# A nanobody interface on the transcriptional regulator WhiB

The surface of WhiB covered by this nanobody was mostly helical, with a hydrophobic patch, a short glycine-containing loop and several charged side chains. The target, from Actinomycetota, may represent one domain of the protein. Nothing was assayed, and all structures and effects on binding came from a model.

Target sequence: MAALPDDSWEHKAACRGPQSQVFFPPPRFERKDEKLSREGRAKAICGQCSVIKDCLSYALDIREPHGIWGGANEAERRQVLLTRDIQAAS

Starting nanobody: QVQLVESGGGLVQVGGSLRLSCVVSGSIPSNYGIGWYRQAPGKRREMVADIYVADYTIYAGSVKGRFTISRDNAKKTSYLQMNNVKPEDTGVYYCRLLDDDDYWGQGTQVTVSS

Backbone model:
Amino acid sequence: MAALPDDSWEHKAACRGPQSQVFFPPPRFERKDEKLSREGRAKAICGQCSVIKDCLSYALDIREPHGIWGGANEAERRQVLLTRDIQAAS
Amino acid sequence: QVQLVESGGGLVQVGGSLRLSCVVSGSIPSNYGIGWYRQAPGKRREMVADIYVADYTIYAGSVKGRFTISRDNAKKTSYLQMNNVKPEDTGVYYCRLLDDDDYWGQGTQVTVSS
């Protein structure tokens, strides 16, 4: 995306700021309270983001498995995708 | 440590309306997804509606257009507005925190009478 990003929603994403590490689990064991604290911070940043809906839609469309996108963690996006897949198959 | 408590269940006539509430307590941020599920006697628990950050919502086909899910992040509460209820809406309604760990409420009974 480095070649084209002037007015794209990716350019405006709040998660490109200095707190970007909160959007991904660390490479080590994470206690539940640590996970809740980290994800709460990431989701709060997403809540201030003007392109939150575009970000979530993109992550769902590409079935992104990692990190918090559009305020939704991995489990939340898996649930959305599962529900959509079941409804599409009916 | 995290608890979900449903309320608002009861007896409602066919075609009527009922509003369920789910209060989340404990050391948890208010911006996690919340889901409503229901279970009729002898049936599996099924999804009714989910709400995520940015108020992204998903409804089961059987309730779409009749039920509305909402949330008040300041009160850590989700609401399920049930309109035009049908006999098949009878069951125990549970709220769930949408995360890797299963956090469920105790359930609230909804009975639709004809």
């Amino acid at each position: 995306m480095a070649a084209l990003p002037d007015d794209s929603w990716e350019h405006k994403a709040a998660c490109r700021g200095p707190q970007s590490q909160v959007f991904f689990p660390p490479p080590r064991f994470e206690r539940k309270d640590e996970k809740l604290s980290r994800e709460g911070r990431a989701k709060a940043i997403c809540g201030q983001c003007s392109v939150i809906k575009d970000c979530l839609s993109y992550a769902l469309d590409i079935r992104e498995p990692h990190g918090i996108w559009g305020g939704a963690n991995e489990a939340e996006r898996r649930q959305v995708l599962l529900t959509r897949d079941i409804q599409a198959a009916s | 440590q995290v608890q979900l408590v449903e309320s608002g269940g009861g007896l409602v006539q066919v075609g009527g309306s009922l509003r369920l509430s789910c209060v989340v307590s404990g050391s948890i941020p208010s911006n996690y997804g919340i889901g409503w599920y229901r279970q009729a006697p002898g049936k599996r628990r099924e999804m009714v509606a989910d709400i995520y950050v940015a108020d992204y919502t998903i409804y089961a086909g059987s309730v779409k257009g009749r039920f509305t899910i909402s949330r008040d992040n300041a009160k850590k509460t989700s609401y399920l507005q049930m309109n035009n209820v049908k006999p098949e809406d009878t069951g125990v309604y549970y709220c769930r925190l949408l995360d890797d760990d299963d956090y469920w409420g105790q359930g609230t009974q909804v009975t639709v009478s004809s």

Residues are numbered sequentially along each chain, without an antibody numbering scheme. Initially, the binder's CDR1 lay against target Leu36 to Lys43, CDR2 reached from target Ile52 across to Gln87, and an acidic CDR3 faced target Lys32, Lys35 and Arg78. Each trial altered the baseline, meaning the best design up to that point.

## Side chains facing Glu76, Gly71 and Ile52 of the target

In trial 1, Leu98→Ile in CDR3 was predicted to improve binding and became the baseline. Leucine had only grazed target Glu76 and Gln79, whereas isoleucine packed against both. Its branch near the backbone may have suited their aliphatic stems, although binder Asp99 lost a hydrogen bond to target Asn73.

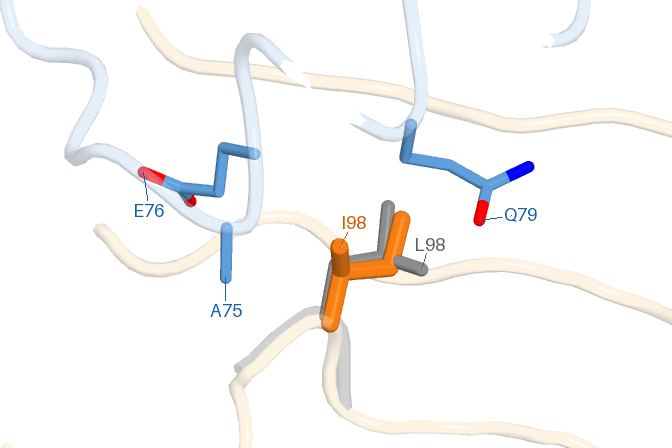
Leu98→Ile beside target Ala75, Glu76 and Gln79, with the old side chain gray, the new one orange and target residues blue. Here and below, any dashes link polar atoms that lie close in one sampled model; only those that persist from model to model count as bonds in the text.

Trial 2, Val53→Ser in CDR2, left predicted affinity essentially unchanged and was not kept. Serine rested on target Gly71, as valine had, and added a hydrogen bond to the backbone of target Gly70. That bond may only have repaid the cost of removing water from the hydroxyl.

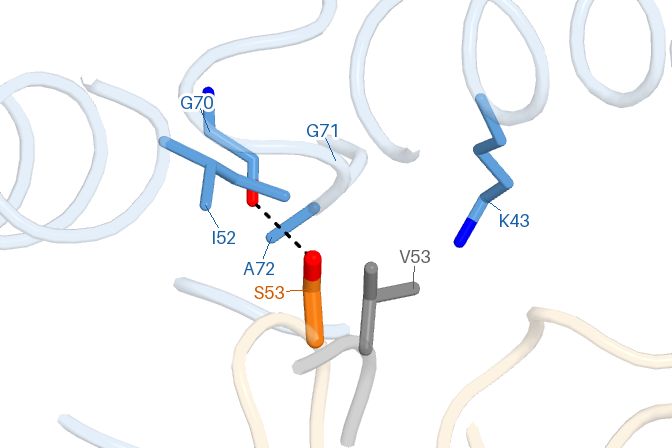
Val53→Ser near target Gly70, Gly71 and Ala72.

Trial 3 combined Tyr32→Ser in CDR1 with Val53→Ser and Ala54→Phe in CDR2. The modelled interface improved, and all three were carried forward. Ser32 gave up the tyrosine's packing on target Leu36, Glu39 and Lys43 and its hydrogen bond to Glu39. Ser53 bonded to the backbone of target Gly71, while Phe54 extended the alanine's contact with target Ile52 to Cys46 and Gly47. A glycine leaves room for a ring to lie against a helix, a plausible source of the gain, though no substitution was isolated here.

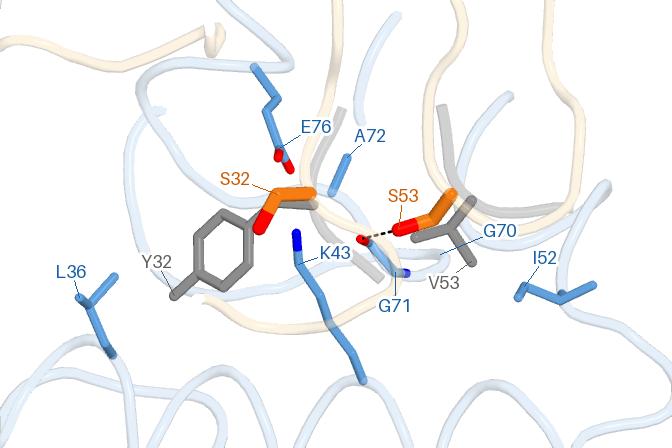
Tyr32→Ser and Val53→Ser among target Leu36, Lys43, Gly71 and Glu76.

With Phe54→Leu in trial 4, predicted affinity decreased, so phenylalanine stayed. Leucine touched target Ile52 and Lys53 but no longer covered Cys46 and Gly47. Hydrophobicity alone therefore seemed insufficient, and the ring's reach and flatness probably mattered.

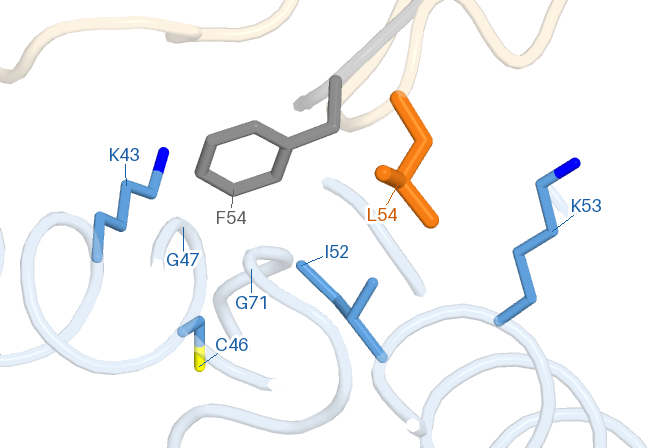
Phe54→Leu near target Cys46, Gly47, Ile52 and Lys53.

## CDR2 and CDR3

Trial 5 introduced Phe54→Val and Tyr56→Arg in CDR2, with Arg96→Lys and Ile98→Met in CDR3. It was expected to be a much weaker binder and was discarded. No reliable pose emerged, so the new contacts were unknown. Besides losing the ring at 54, the variant put a positive charge where Tyr56 had packed on target Leu56 and Val80 and hydrogen-bonded to Arg84, possibly causing repulsion.

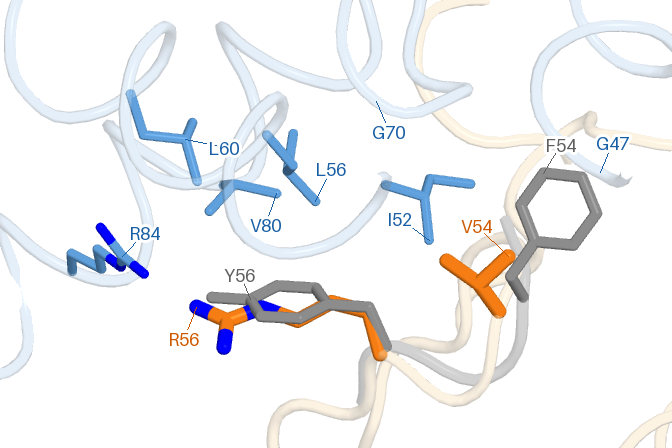
Tyr56→Arg and Phe54→Val, laid onto the earlier pose, near target Ile52, Leu56, Val80 and Arg84.

In trial 6, Phe54→Lys with Ile98→Arg and Tyr103→Met in CDR3 was computed to be highly unfavorable and was dropped. The model could not place this variant with confidence. Charges replaced two nonpolar packing residues, and the ring against target Lys32 was removed; any of these could have contributed.

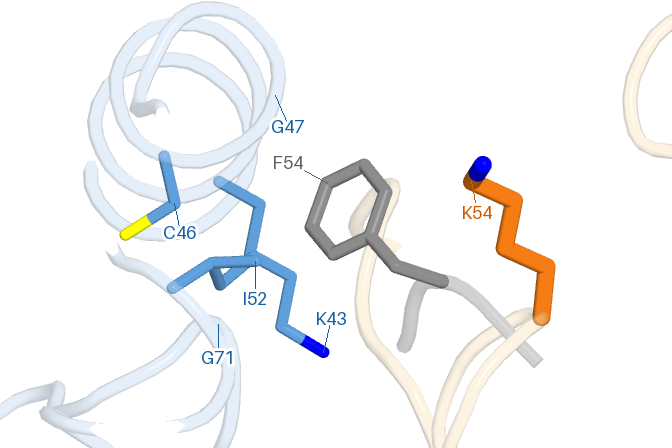
Phe54→Lys, laid onto the earlier pose, near target Cys46, Gly47 and Ile52.

Asp100→Pro in CDR3, trial 7, was predicted to impair binding and was rejected. Aspartate had formed a salt bridge with target Arg78, whereas proline made no steady contact. Binder Asp99 and Asp101 also lost their bridges to target Lys32, with Asp99 turning to Lys35. Proline may thus have reshaped the loop as well as removing a charge.

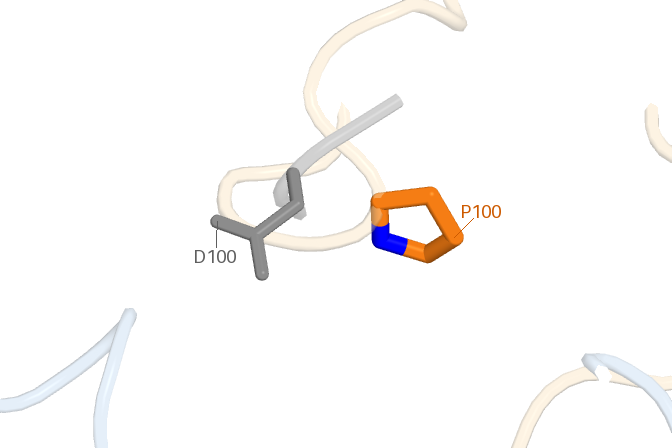
Asp100→Pro, with the old binder laid onto the new pose and no target residue close enough to draw.

## The surface around Lys32 and Lys43 of the target

Trial 8 made Asn31→Val in CDR1, Asp55→Tyr in CDR2 and Asp101→Tyr in CDR3. Predicted affinity decreased, and the baseline stood. Position 31 lost its backbone hydrogen bond to target Lys43, and Tyr55, like the aspartate, found no stable partner. Tyr101 exchanged a salt bridge with target Lys32 for packing on Arg31, Lys32 and Lys35 and a bond to the Glu30 backbone. A carboxylate may suit this basic patch better, but the effects could not be separated.

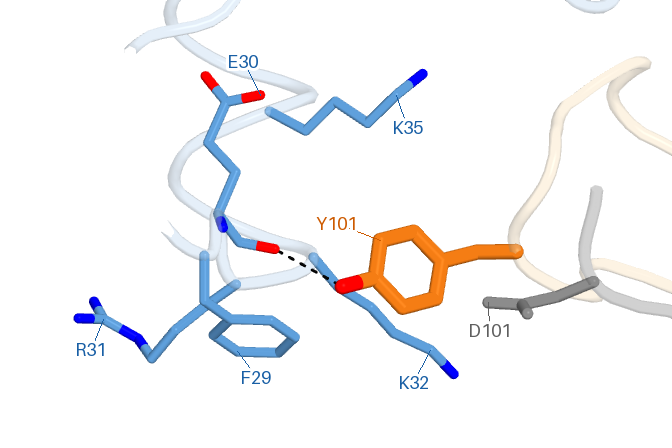
Asp101→Tyr beside target Glu30, Arg31, Lys32 and Lys35.

For Pro29→Val in CDR1, trial 9, the modelled interface neither improved nor deteriorated appreciably, and proline remained. Valine preserved the packing on target Leu36, Glu39 and Gly40 and also reached Lys43. Either small nonpolar residue apparently served.

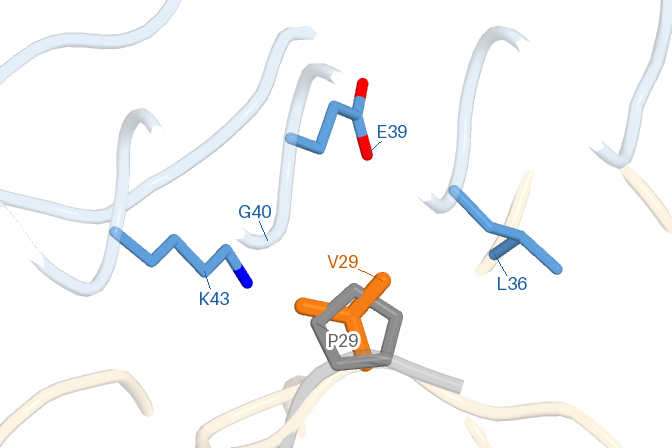
Pro29→Val against target Leu36, Glu39, Gly40 and Lys43.

## CDR1 and the start of CDR2

Trial 10 joined Ser32→Phe, Gly33→Ile and Ile34→Val in CDR1 with Tyr52→Phe in CDR2. The modelled interface deteriorated sharply, and the set was abandoned. No dependable pose was obtained. Gly33 had hydrogen-bonded through its backbone to target Glu76, and a branched side chain might have obstructed that approach. The other substitutions, including removal of the hydroxyl from a ring lying on target Glu76, Gln79 and Val80, could not be excluded.

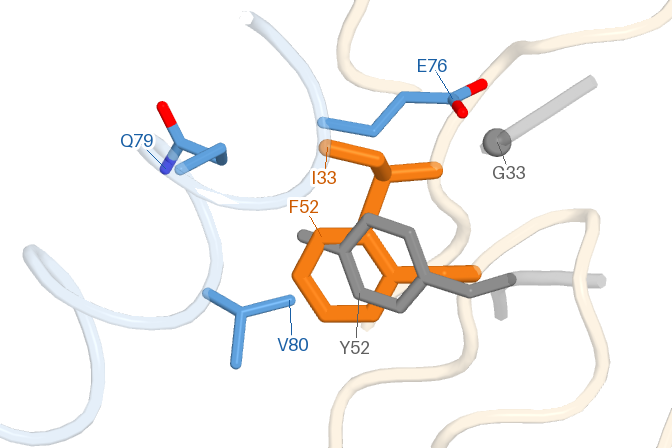
Tyr52→Phe and Gly33→Ile near target Glu76, Gln79 and Val80.

Trial 11 brought together Pro29→Val and Asn31→Val in CDR1 with Tyr52→Leu and Asp55→Tyr in CDR2. It was expected to be a stronger binder and became the baseline. Val29 only brushed target Leu36, but Val31 kept the backbone bond to target Lys43 and packed against it. Leu52 retained target Glu76 and Val80 while releasing Gln79. Tyr55 now lay on target Ile52, Lys53 and Leu56, a largely nonpolar surface the aspartate had not used. Binder Ser53 and Phe54 also engaged target Lys43.

Val31 and Tyr55 had made no steady contacts in trial 8, so their roles appeared to depend on context. The smaller residue at 52 may have let the loop settle differently, but it was never tested alone.

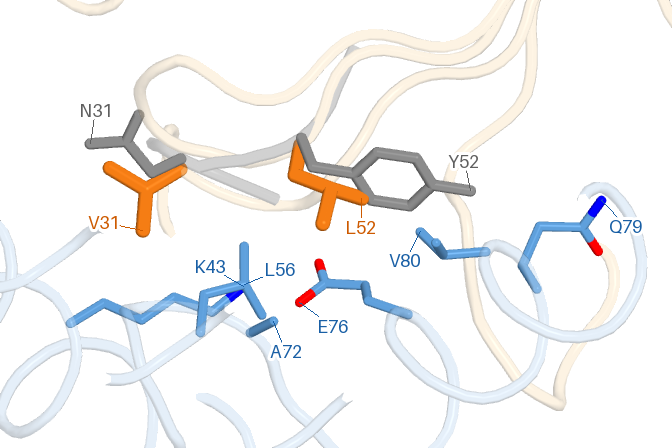
Tyr52→Leu and Asn31→Val near target Lys43, Glu76, Gln79 and Val80.

## The aromatic residues of CDR2

In trial 12, Phe54→Asn, Tyr55→Trp and Tyr59→Ser in CDR2, with Ile98→Asn in CDR3, greatly decreased predicted affinity and were not retained. Asn54 bonded to the target Gly70 backbone but left Lys43, Gly47 and Ile52, and Trp55 made no lasting contact. Ser59 preserved the backbone bond to target Gln87, while Asn98 shifted from target Glu76 to Ala75. The new polar bonds seemingly could not compensate for lost packing.

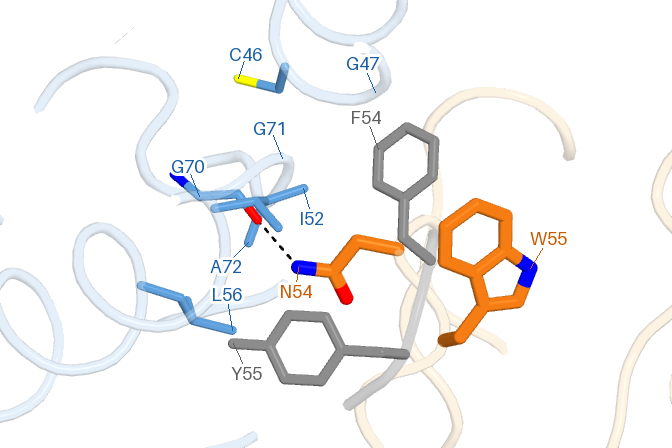
Phe54→Asn and Tyr55→Trp near target Gly47, Ile52, Leu56 and Gly70.

Trial 13 paired Tyr55→Trp and Tyr56→Met in CDR2 with Arg96→Thr and Asp101→Tyr in CDR3. The set was predicted to impair binding severely and was discarded. Tryptophan this time kept the contacts of Tyr55, but Met56 lost target Leu60 and the hydrogen bond to Arg84. Thr96 made no stable contact, and Tyr101 traded its salt bridge with target Lys32 for a hydrogen bond to Gln79. Binder Asp100 also parted from target Arg78, so losses in both loops may have contributed.

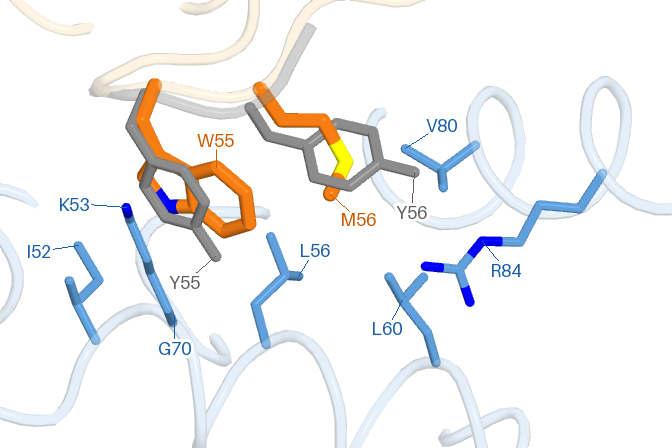
Tyr56→Met and Tyr55→Trp near target Ile52, Leu56, Leu60 and Arg84.

The CDR2 substitutions of trial 14, Phe54→Tyr, Tyr56→Ile, Ile58→Leu and Tyr59→Ser, were computed to be strongly unfavorable and were dropped. Tyr54 kept most of the phenylalanine's contacts and bonded to the target Lys43 backbone. Leu58 added target Val80 to its contact with Thr83, and Ser59 still held Gln87. The clearest loss was at Ile56, which touched only target Leu56, suggesting it was too short to reach Leu60, Val80 and Arg84.

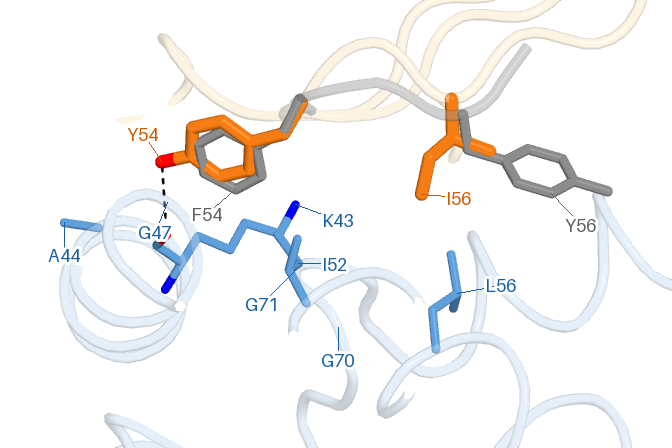
Phe54→Tyr and Tyr56→Ile near target Lys43, Gly47, Ile52 and Leu56.

## Positions near Gln79 of the target

Trial 15, comprising Asp50→Ser and Ser53→Asp in CDR2 and Ile98→Leu in CDR3, was expected to be a weaker binder and was rejected. Position 50 lost its marginal contact with target Gln79 and Thr83. Asp53 formed a salt bridge with target Lys43, but gave up the bond to Gly71 and brought a like charge close to Glu76. Leu98 packed on the same residues as isoleucine, so contacts alone did not account for the preference seen in trial 1.

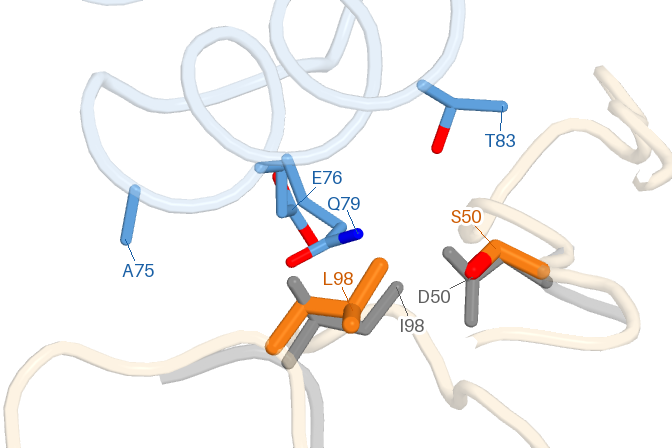
Ile98→Leu and Asp50→Ser near target Glu76, Gln79 and Thr83.

With Arg96→Ile in CDR3, trial 16, the modelled interface deteriorated, and arginine was kept. It had only skimmed target Gln79, and isoleucine made no steady contact. Yet binder Asp99 and Asp101 lost their bridges to target Lys32, and Asp100 its bridge to Arg78, while Asp99 moved toward target Lys35 and Glu39. Arginine may have acted indirectly, by holding the acidic loop in position.

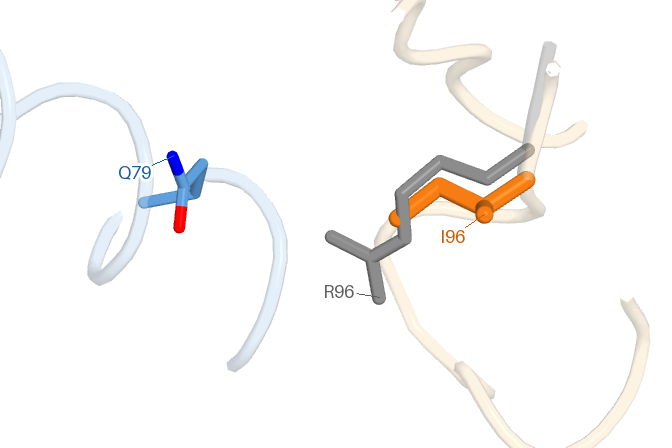
Arg96→Ile beside target Gln79.

## What the WhiB surface favors

The best design came from trial 11, with a confidently modelled interface and predicted binding far stronger than at the start. It carried Pro29→Val, Asn31→Val, Tyr32→Ser, Tyr52→Leu, Val53→Ser, Ala54→Phe, Asp55→Tyr and Leu98→Ile.

Final nanobody: QVQLVESGGGLVQVGGSLRLSCVVSGSIVSVSGIGWYRQAPGKRREMVADILSFYYTIYAGSVKGRFTISRDNAKKTSYLQMNNVKPEDTGVYYCRLIDDDDYWGQGTQVTVSS

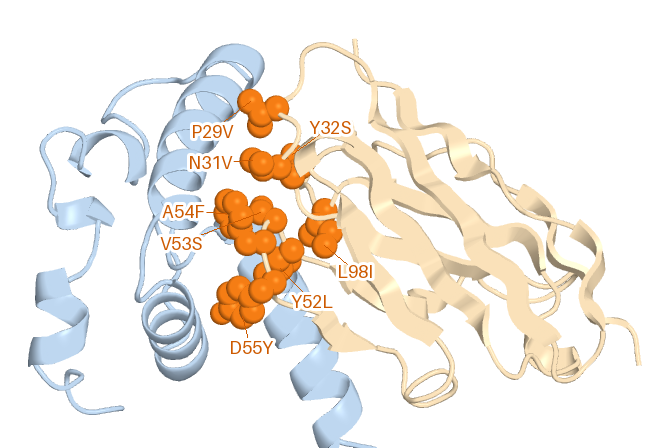
The final complex, with the target pale blue, the binder pale orange and side chains differing from the start as orange spheres.

The predictions favored an aromatic CDR2, with Phe54 over target Gly47 and Ile52, Tyr55 on target Ile52, Lys53 and Leu56, and Tyr56 spanning target Leu56, Leu60 and Val80 while bonding to Arg84. Around these they favored small, neutral Ser53 by target Gly71, Leu52 and Ile98 against target Glu76, and backbone bonds from binder positions 31, 33 and 59. In CDR3 they favored aspartates at 99 to 101 facing target Lys32 and Arg78, apparently supported by Arg96.

The clearest substitutions to avoid, each computed to be unfavorable alone, were leucine at 54, proline at 100 and isoleucine at 96. Combined trials argued more tentatively against bulk at 33, acid at 53, polar or charged residues at 54 and 98, and replacing Tyr56 or Asp101.